Designing a small binder for a Cas12f1-like TNB domain-containing protein

The site on this target, a Cas12f1-like TNB domain-containing protein from Thermoproteaceae, posed a mixed chemical problem. A strand offered backbone groups in need of hydrogen-bond partners, while nearby helices set greasy side chains among arginines and lysines. A binder had to cover the nonpolar surface without stranding those polar groups. Every structure and every effect on binding described here was predicted by computer, not measured.

Target sequence: MMLRDNLYNQGCLTQRQINVYSSLIRMTLGGGVKSWIQQTVDRIVMRVRRIARRHGKEPLVLIDVPNDESLRGSSLQRTLRSFAKYLENVLSWYGVYWEERRLYSTVCPRCEAGLKLVKATRHARIMACPRCGFEEERDNVPLHWALKYLPALKGEAS

Starting binder: MIEFNIAVVLPDGKIVFELKNSVDFDNDEFYAKKYSISDDDDDNDEEILLLLFVLWPFLVEFFKRKYGKDWKEKLKEFLKEFLNQ

Here is the predicted structure of the unmutated complex.
């Protein structure tokens, strides 16, 4: 069984990275899930506010919280919902627009049928809709979903 | 497939920051990616640790399902090996 991820391998860790690793280990040993939520959300919001200042524009933050039946009642679902709620509260405190929207990788943005993986190479994972013919690299499918929400943001800005 | 994503979109339709997280428990696959357009001063090591932070609840759930009562020790071993590469 093989774990797949896009995480970068690292050499020496900085003191900040050591502190982050220590926090994860403490969570493993009996935890600070609330502290993890707060630290992670604060880092995200700082980046969003920096991006807004740099571009001189009001961003929209799309938050994709899963509602899968297999998660119902799980500690994972509770943790993700708490994370999203804290993120939404902090964004609202700073006046940053947000919406909860699904940003699927495996659902067709045109017709909402299930996408199939039709080609997998070292360079690409191509998803295709058997119903309507939509085809896209898997990492880009969520972008098509995000683009469906932009008329409301553009209407506000115009 | 279980997905948790955050995307930051500008009015012109450009995504300028994205955190993508997904897990497929049936195929034992994790996926995480961070994208940011303009982050010249960020340390890549800190960004990978931020991604690991965001993955944390998925890792815990995966290890619980796979290793049961041993999940904490197995996760600790995984993190040590992953960070010592």
């Amino acid at each position: 069984m093989m774990l797949r991820d896009n995480l970068y391998n690292q050499g020496c860790l900085t003191q900040r990275q050591i502190n982050v690793y220590s926090s994860l280990i403490r969570m493993t040993l009996g935890g600070g899930v609330k502290s993890w939520i707060q630290q992670t959300v604060d880092r995200i919001v700082m980046r969003v506010r920096r991006i807004a200042r740099r571009h001189g524009k009001e961003p929209l933050v799309l938050i994709d919280v899963p509602n899968d039946e297999s998660l119902r009642g799980s500690s994972l679902q509770r943790t993700l919902r708490s994370f999203a709620k804290y993120l939404e509260n902090v964004l609202s405190w700073y006046g940053v627009y947000w919406e909860e929207r699904r940003l699927y990788s495996t659902v067709c943005p045109r017709c909402e049928a299930g996408l199939k993986l039709v080609k997998a190479t070292r360079h690409a994972r191509i998803m295709a809709c058997p119903r309507c013919g939509f085809e896209e690299e898997r990492d880009n499918v969520p972008l098509h979903w995000a683009l469906k929400y932009l008329p409301a943001l553009k209407g506000e800005a115009s | 497939m279980i997905e948790f994503n955050i995307a930051v979109v500008l009015p012109d339709g450009k995504i300028v920051f994205e955190l993508k997280n997904s897990v497929d428990f049936d195929n034992d696959e994790f996926y995480a990616k961070k994208y940011s357009i303009s982050d010249d001063d960020d340390d890549n090591d800190e960004e990978i640790l931020l991604l690991l932070f965001v993955l944390w609840p998925f890792l815990v759930e995966f290890f619980k399902r796979k290793y049961g009562k041993d999940w904490k020790e197995k996760l600790k071993e995984f993190l040590k090996e992953f960070l010592n590469q």

In the starting model, the first strand of this 85-residue binder paired with target Leu60, Leu62 and Asp64, and its two helices lay against the target's helices. A script chose edits to the binder, and each trial was built on and compared with the current lead, initially this starting design.

With Leu49 to Val in trial 1, the binder was predicted to bind the target about as before. Both side chains rested against target Val20 from the binder's first helix, so the shorter one seemed sufficient for that contact. The edit was not kept.

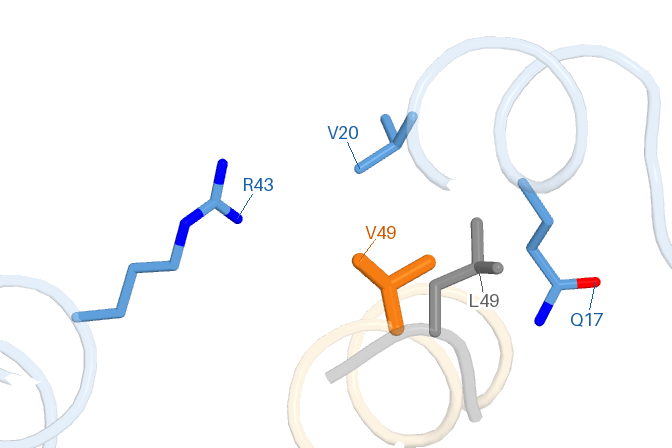
Leu49 to Val near target Gln17, Val20 and Arg43, with the old side chain gray, the new one orange and target residues blue. These views use one predicted model apiece and draw its polar contacts as dashes; a bond that most other predictions lack is treated as absent in the text.

The edits in trial 2 were Ile15 to Thr and Leu49 to Ile, and the computed verdict was roughly neutral for binding. Loop residue 15 still touched target Leu143, while Ile49 added target Arg16 and Gln17 to the Val20 contact. Extra contacts did not guarantee a gain, and neither edit was retained.

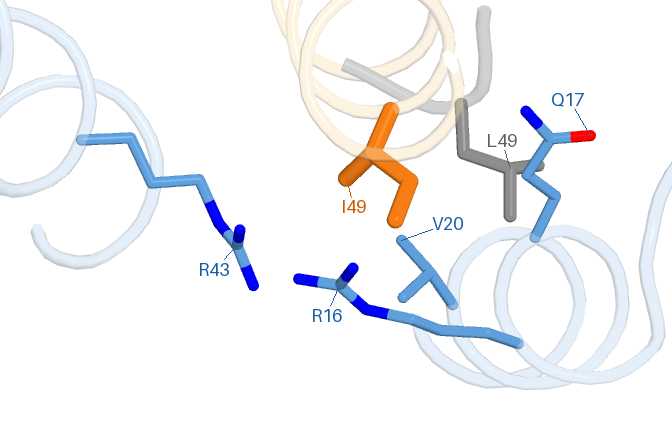
Leu49 to Ile beside target Arg16, Gln17, Val20 and Arg43.

All told, the Ala7 to Val variant in trial 3 was predicted to bind more strongly. Alanine, in the first strand, had offered only backbone hydrogen bonding to target Leu62. Valine preserved this and reached target Leu103, Leu143 and Ala146. Its branched side chain suits a strand and probably filled a nonpolar hollow that alanine had left open. This became the current lead.

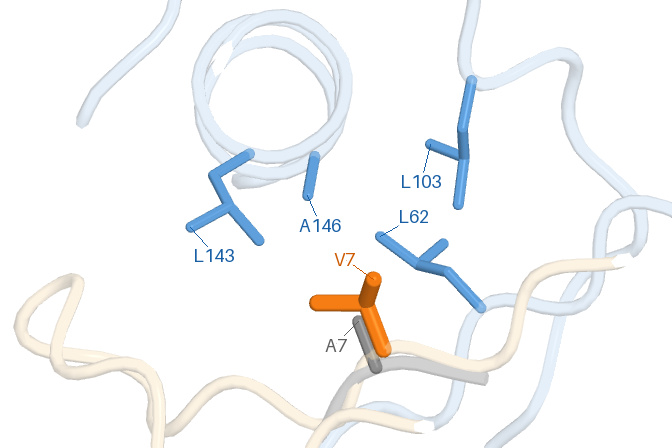
Ala7 to Val among target Leu62, Leu103, Leu143 and Ala146.

Given Lys34 to Ala and Phe53 to Met in trial 4, the binder was now expected to bind more readily. Alanine removed a positive charge from the third strand, close to target Arg47, plausibly easing repulsion. In the first helix, methionine kept phenylalanine's contacts with target Leu24 and Arg43 and its backbone hydrogen bond to Trp36, but traded packing against Met27 and Trp36 for Gln39 and Thr40. This trial could not divide the credit, and both edits entered the current lead.

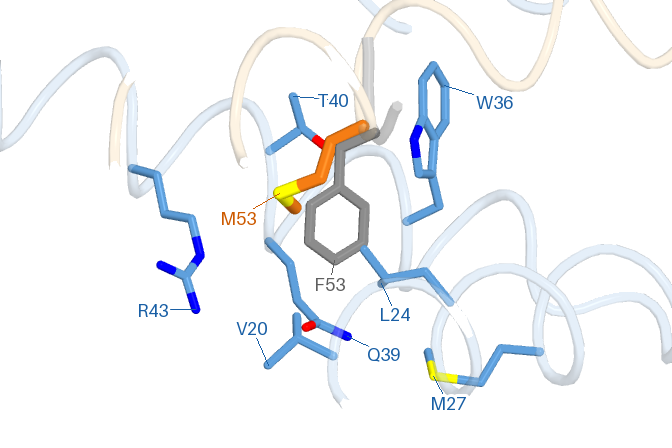
Phe53 to Met near target Leu24, Met27, Trp36, Gln39, Thr40 and Arg43.

Trial 5 changed Ser38 to Gly, with a predicted effect close to neutral. This loop serine had only grazed target Arg54, and glycine merely brushed Arg47 and Arg54, so there was apparently little to lose. Serine stayed.

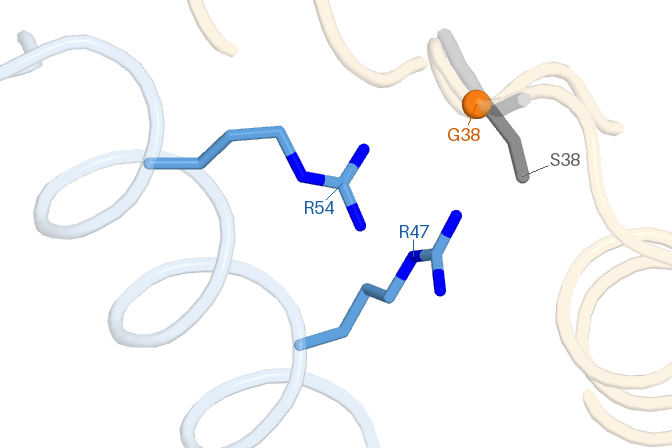
Ser38 to Gly beside target Arg47 and Arg54.

Overall, the Leu19 to Gln and Leu52 to Met variant in trial 6 bound much like the current lead in the modelling. The second strand lost its contact from residue 19 to target Ile44. Helical Met52 held target Leu7 and Tyr21 but let go of Leu13. The contacts did not explain why these losses were tolerated, and both edits were dropped.

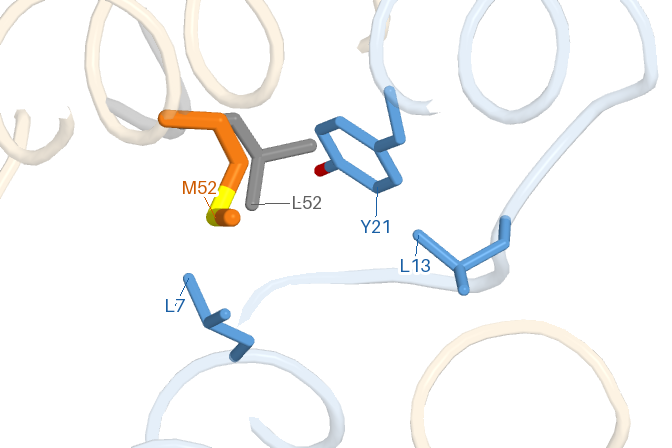
Leu52 to Met with target Leu7, Leu13 and Tyr21.

With Phe58 to Ile in trial 7, predicted binding stayed about where it was. The ring had lain against target Leu76 and Leu80, whereas isoleucine scarcely reached Leu76. A new salt bridge from binder Glu46 to target Arg47 may have compensated, though other polar contacts disappeared. The current lead was unchanged.

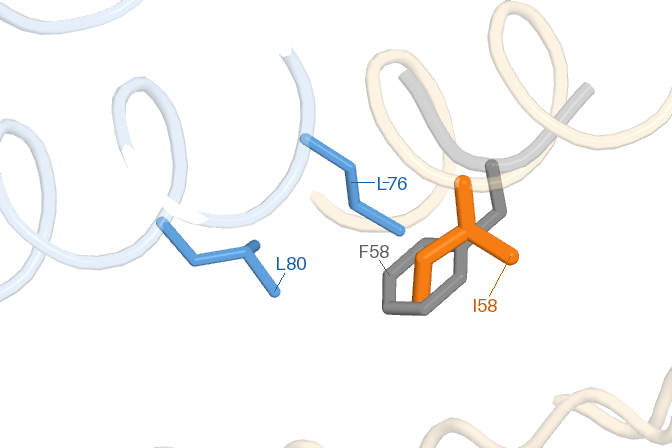
Phe58 to Ile next to target Leu76 and Leu80.

The edits in trial 8 were Val7 to Ala and Ser36 to Glu, computed to be destabilizing for binding. Alanine gave up the packing against target Leu103, Leu143 and Ala146. Glutamate, in the third strand, lost serine's hydrogen bond to target Arg47 and found no lasting partner despite its complementary charge. The result agreed with trial 3, although either edit could have contributed. Neither was kept.

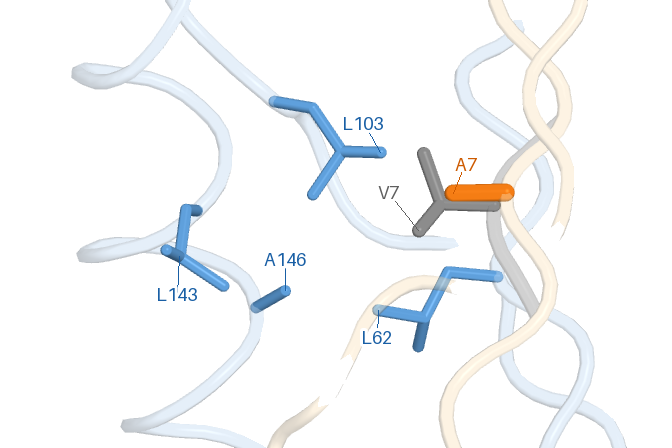
Val7 to Ala among target Leu62, Leu103, Leu143 and Ala146.

Taken as a whole, the Leu79 to Met variant in trial 9 was predicted to bind more strongly. From the second helix, leucine had touched target Ile25, and methionine reached Tyr21 as well. A longer, unbranched chain likely spanned these neighbours more easily, and its sulfur can sit comfortably against an aromatic ring. The variant became the current lead.

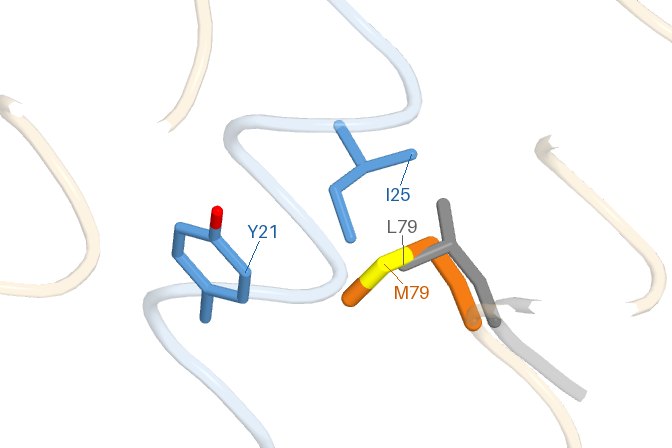
Leu79 to Met against target Tyr21 and Ile25.

Carrying Val9 to Phe and Met53 to His in trial 10, the binder was expected to bind far less readily. Phe9 kept the strand pairing and packing with target Leu60 and the contact with Leu150, adding Leu62, Ala146 and Leu153. His53 lost methionine's packing and backbone hydrogen bond, only skimming target Leu24 and Trp36. A polar ring may have fitted poorly there, but crowding by Phe9 could not be excluded. Both were discarded.

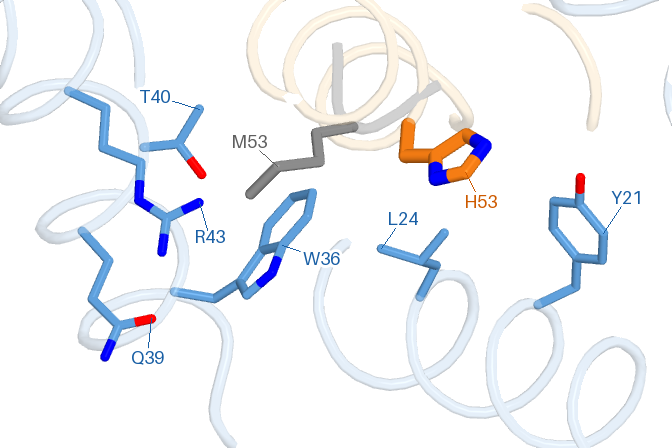
Met53 to His near target Leu24, Trp36, Gln39, Thr40 and Arg43.

Trial 11 introduced Leu50 to Gln and Arg65 to Val, and the predicted verdict was destabilizing. In the first helix, Leu50 had leaned on target Arg43, whose long stem offers nonpolar surface, and Arg65 had hydrogen-bonded to the backbone of target Ser70. Neither replacement held a stable contact, so either loss might have mattered. The current lead stood.

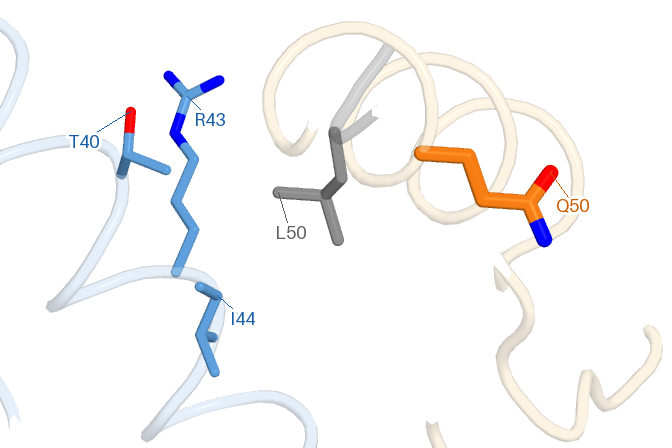
Leu50 to Gln beside target Thr40, Arg43 and Ile44.

On balance, the Met53 to Val variant in trial 12 was modelled as binding more weakly. Valine touched target Thr40 and Phe83 but lost Leu24, Gln39, Arg43 and the backbone hydrogen bond to Trp36. Being nonpolar was apparently not enough, perhaps because valine is short and less at home in a helix. Methionine remained.

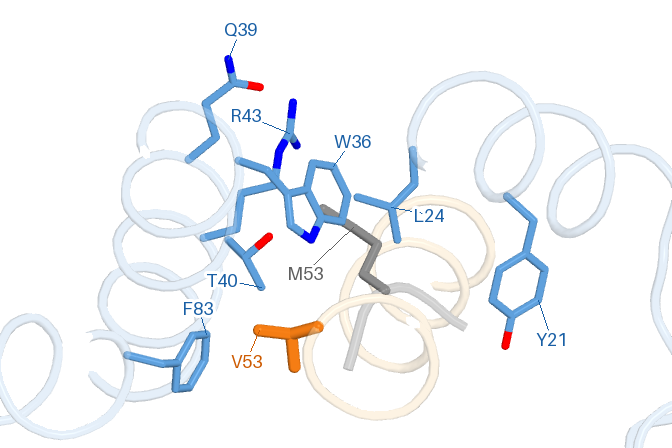
Met53 to Val among target Leu24, Trp36, Gln39, Thr40, Arg43 and Phe83.

With Phe25 to Met and Leu49 to His in trial 13, the binder was predicted to bind much less readily. Loop residue 25 lost its hold on target Leu76, while His49 kept target Val20 and gained a hydrogen bond to Arg43. Position 49 had accepted valine and isoleucine, so a polar ring may have been costly, but so might losing Phe25. Neither edit went forward.

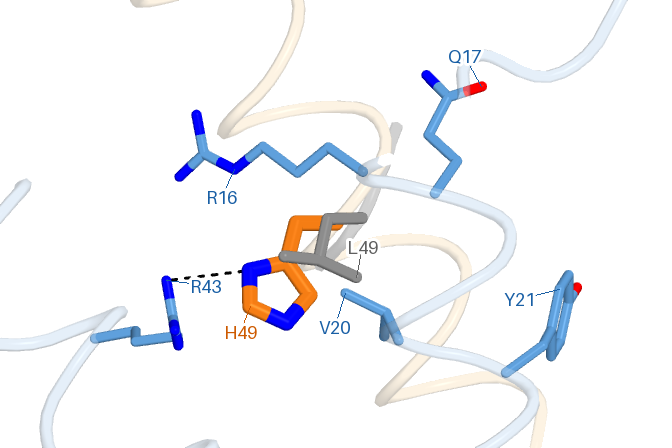
Leu49 to His near target Gln17, Val20 and Arg43.

The edits in trial 14 were Ser36 to Asn and Ile48 to Lys, computed together as destabilizing. Asparagine lost the hydrogen bond to target Arg47. Lysine, in the first helix, stayed against target Gln10 and hydrogen-bonded to its backbone, while its own backbone bonded to Tyr21, but it gave up isoleucine's packing with Leu7 and Gln17. The new bonds seemingly failed to repay these losses, and the pair was set aside.

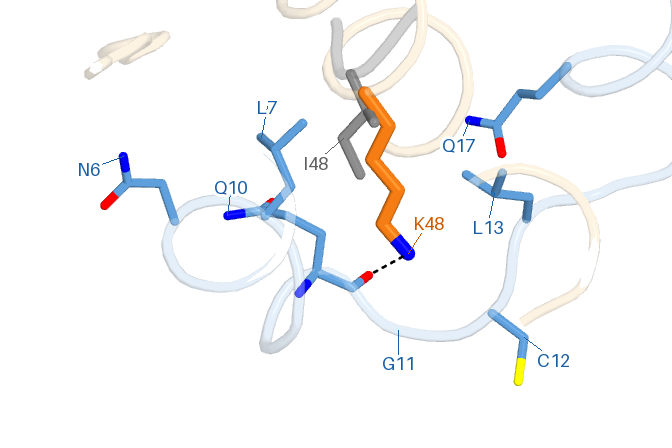
Ile48 to Lys beside target Leu7, Gln10 and Gln17.

All told, the Met53 to Phe variant in trial 15 was expected to bind more weakly. The ring met target Val20, Leu24, Trp36 and Thr40 and kept the backbone hydrogen bond, but missed Gln39 and Arg43. This isolated reversal suggested that methionine had contributed in trial 4, perhaps by bending to a surface that a rigid ring could not follow. It was not adopted.

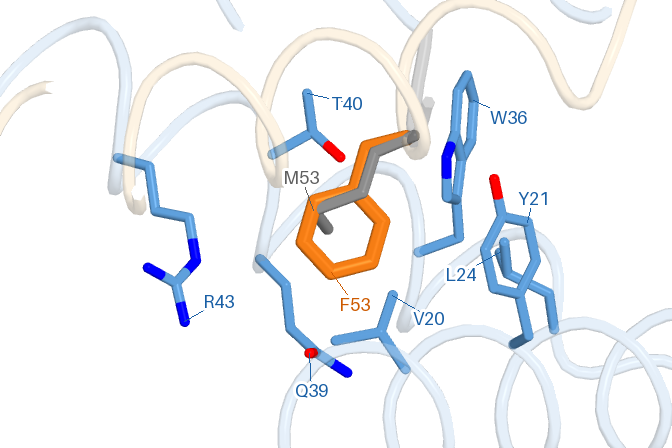
Met53 to Phe among target Val20, Leu24, Trp36, Gln39, Thr40 and Arg43.

Given Met53 to Phe and Trp56 to Asp in trial 16, the binder was predicted to bind less readily. Phe53 now touched only target Thr40. One helical turn along, aspartate kept tryptophan's contact and hydrogen bond with target Thr28 and met Trp36, but lost Tyr21, Ile25 and Leu29. A small charged group seemed poor cover for that greasy patch, yet Phe53 alone had already been unfavorable, leaving aspartate's share unclear. Both were dropped.

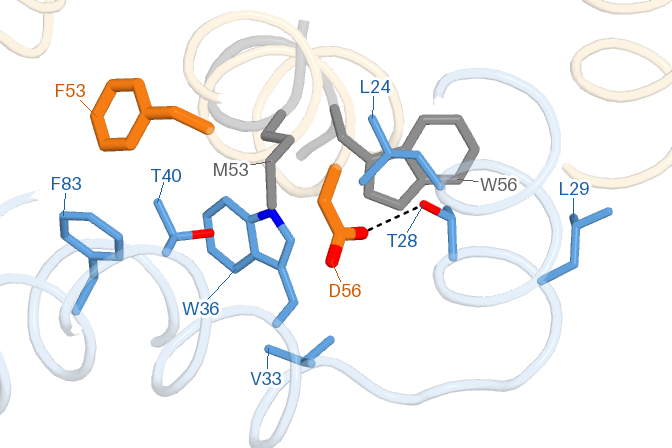
Met53 to Phe and Trp56 to Asp near target Leu24, Thr28, Leu29, Trp36 and Thr40.

Trial 17 made the edits Ala32 to Asp and Phe82 to Tyr, and the computed verdict was stabilizing. In the third strand, aspartate hydrogen-bonded to target Asn6, where alanine had had no regular partner. In the second helix, tyrosine kept target Leu7, exchanged Leu3 for Tyr8 and Leu13, and hydrogen-bonded to the Leu7 backbone. Either edit might have helped by satisfying a polar group, and both joined the current lead.

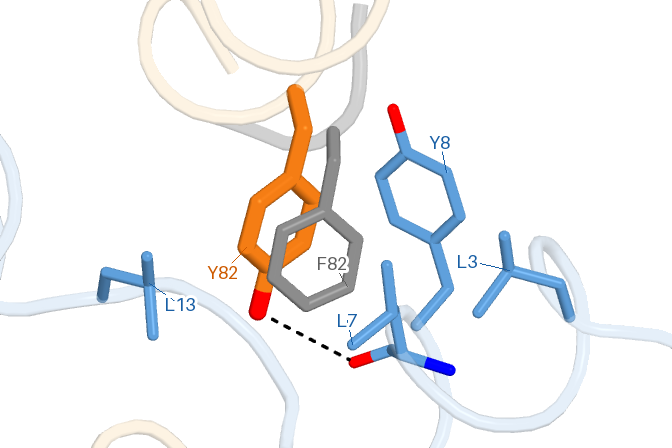
Phe82 to Tyr with target Leu3, Leu7, Tyr8 and Leu13.

Overall, the Phe4 to Gln variant in trial 18 was predicted to bind more weakly. From the first strand, phenylalanine had nestled against target Asp64, Val65, Pro66 and Phe83, whereas glutamine retained only Pro66. The polar amide probably could not replace a broad nonpolar face, and Phe4 stayed.

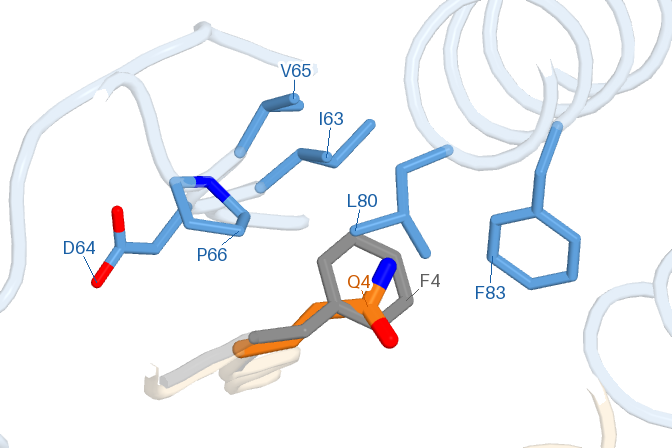
Phe4 to Gln near target Asp64, Val65, Pro66 and Phe83.

The best design was therefore the one from trial 17, carrying Ala7 to Val, Ala32 to Asp, Lys34 to Ala, Phe53 to Met, Leu79 to Met and Phe82 to Tyr. It was predicted to bind far better than the starting design, with a confidently modelled interface.

Final binder: MIEFNIVVVLPDGKIVFELKNSVDFDNDEFYDKAYSISDDDDDNDEEILLLLMVLWPFLVEFFKRKYGKDWKEKLKEFMKEYLNQ

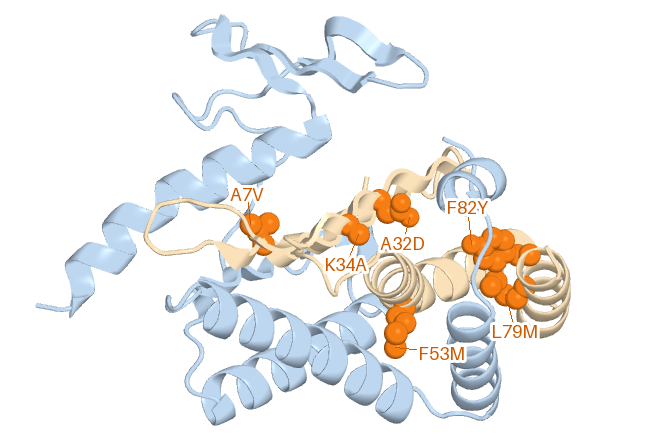
The whole final complex, with the target pale blue, the binder pale orange and side chains that differ from the start as orange spheres.

The predictions favored a binder strand paired with target Leu60, Leu62 and Asp64 and anchored by nonpolar side chains: an aromatic ring at binder position 4 and valine at 7, facing target Leu103 and Leu143. In the binder's helices they favored flexible methionines, at 53 against target Leu24, Gln39, Thr40 and Arg43, and at 79 against target Tyr21 and Ile25. Paired edits gave less certain support for hydrogen bonds from binder Asp32, Ser36 and Tyr82 to target Asn6, Arg47 and Leu7, and for removing the positive charge at binder position 34.

Binder positions 38, 49 and 58 tolerated the conservative or smaller replacements tried. The predictions argued against glutamine at 4, alanine at 7, and valine or phenylalanine at 53. More tentatively, they discouraged polar or charged replacements at binder positions 48, 49, 50, 53 and 56, even where these offered a new hydrogen bond.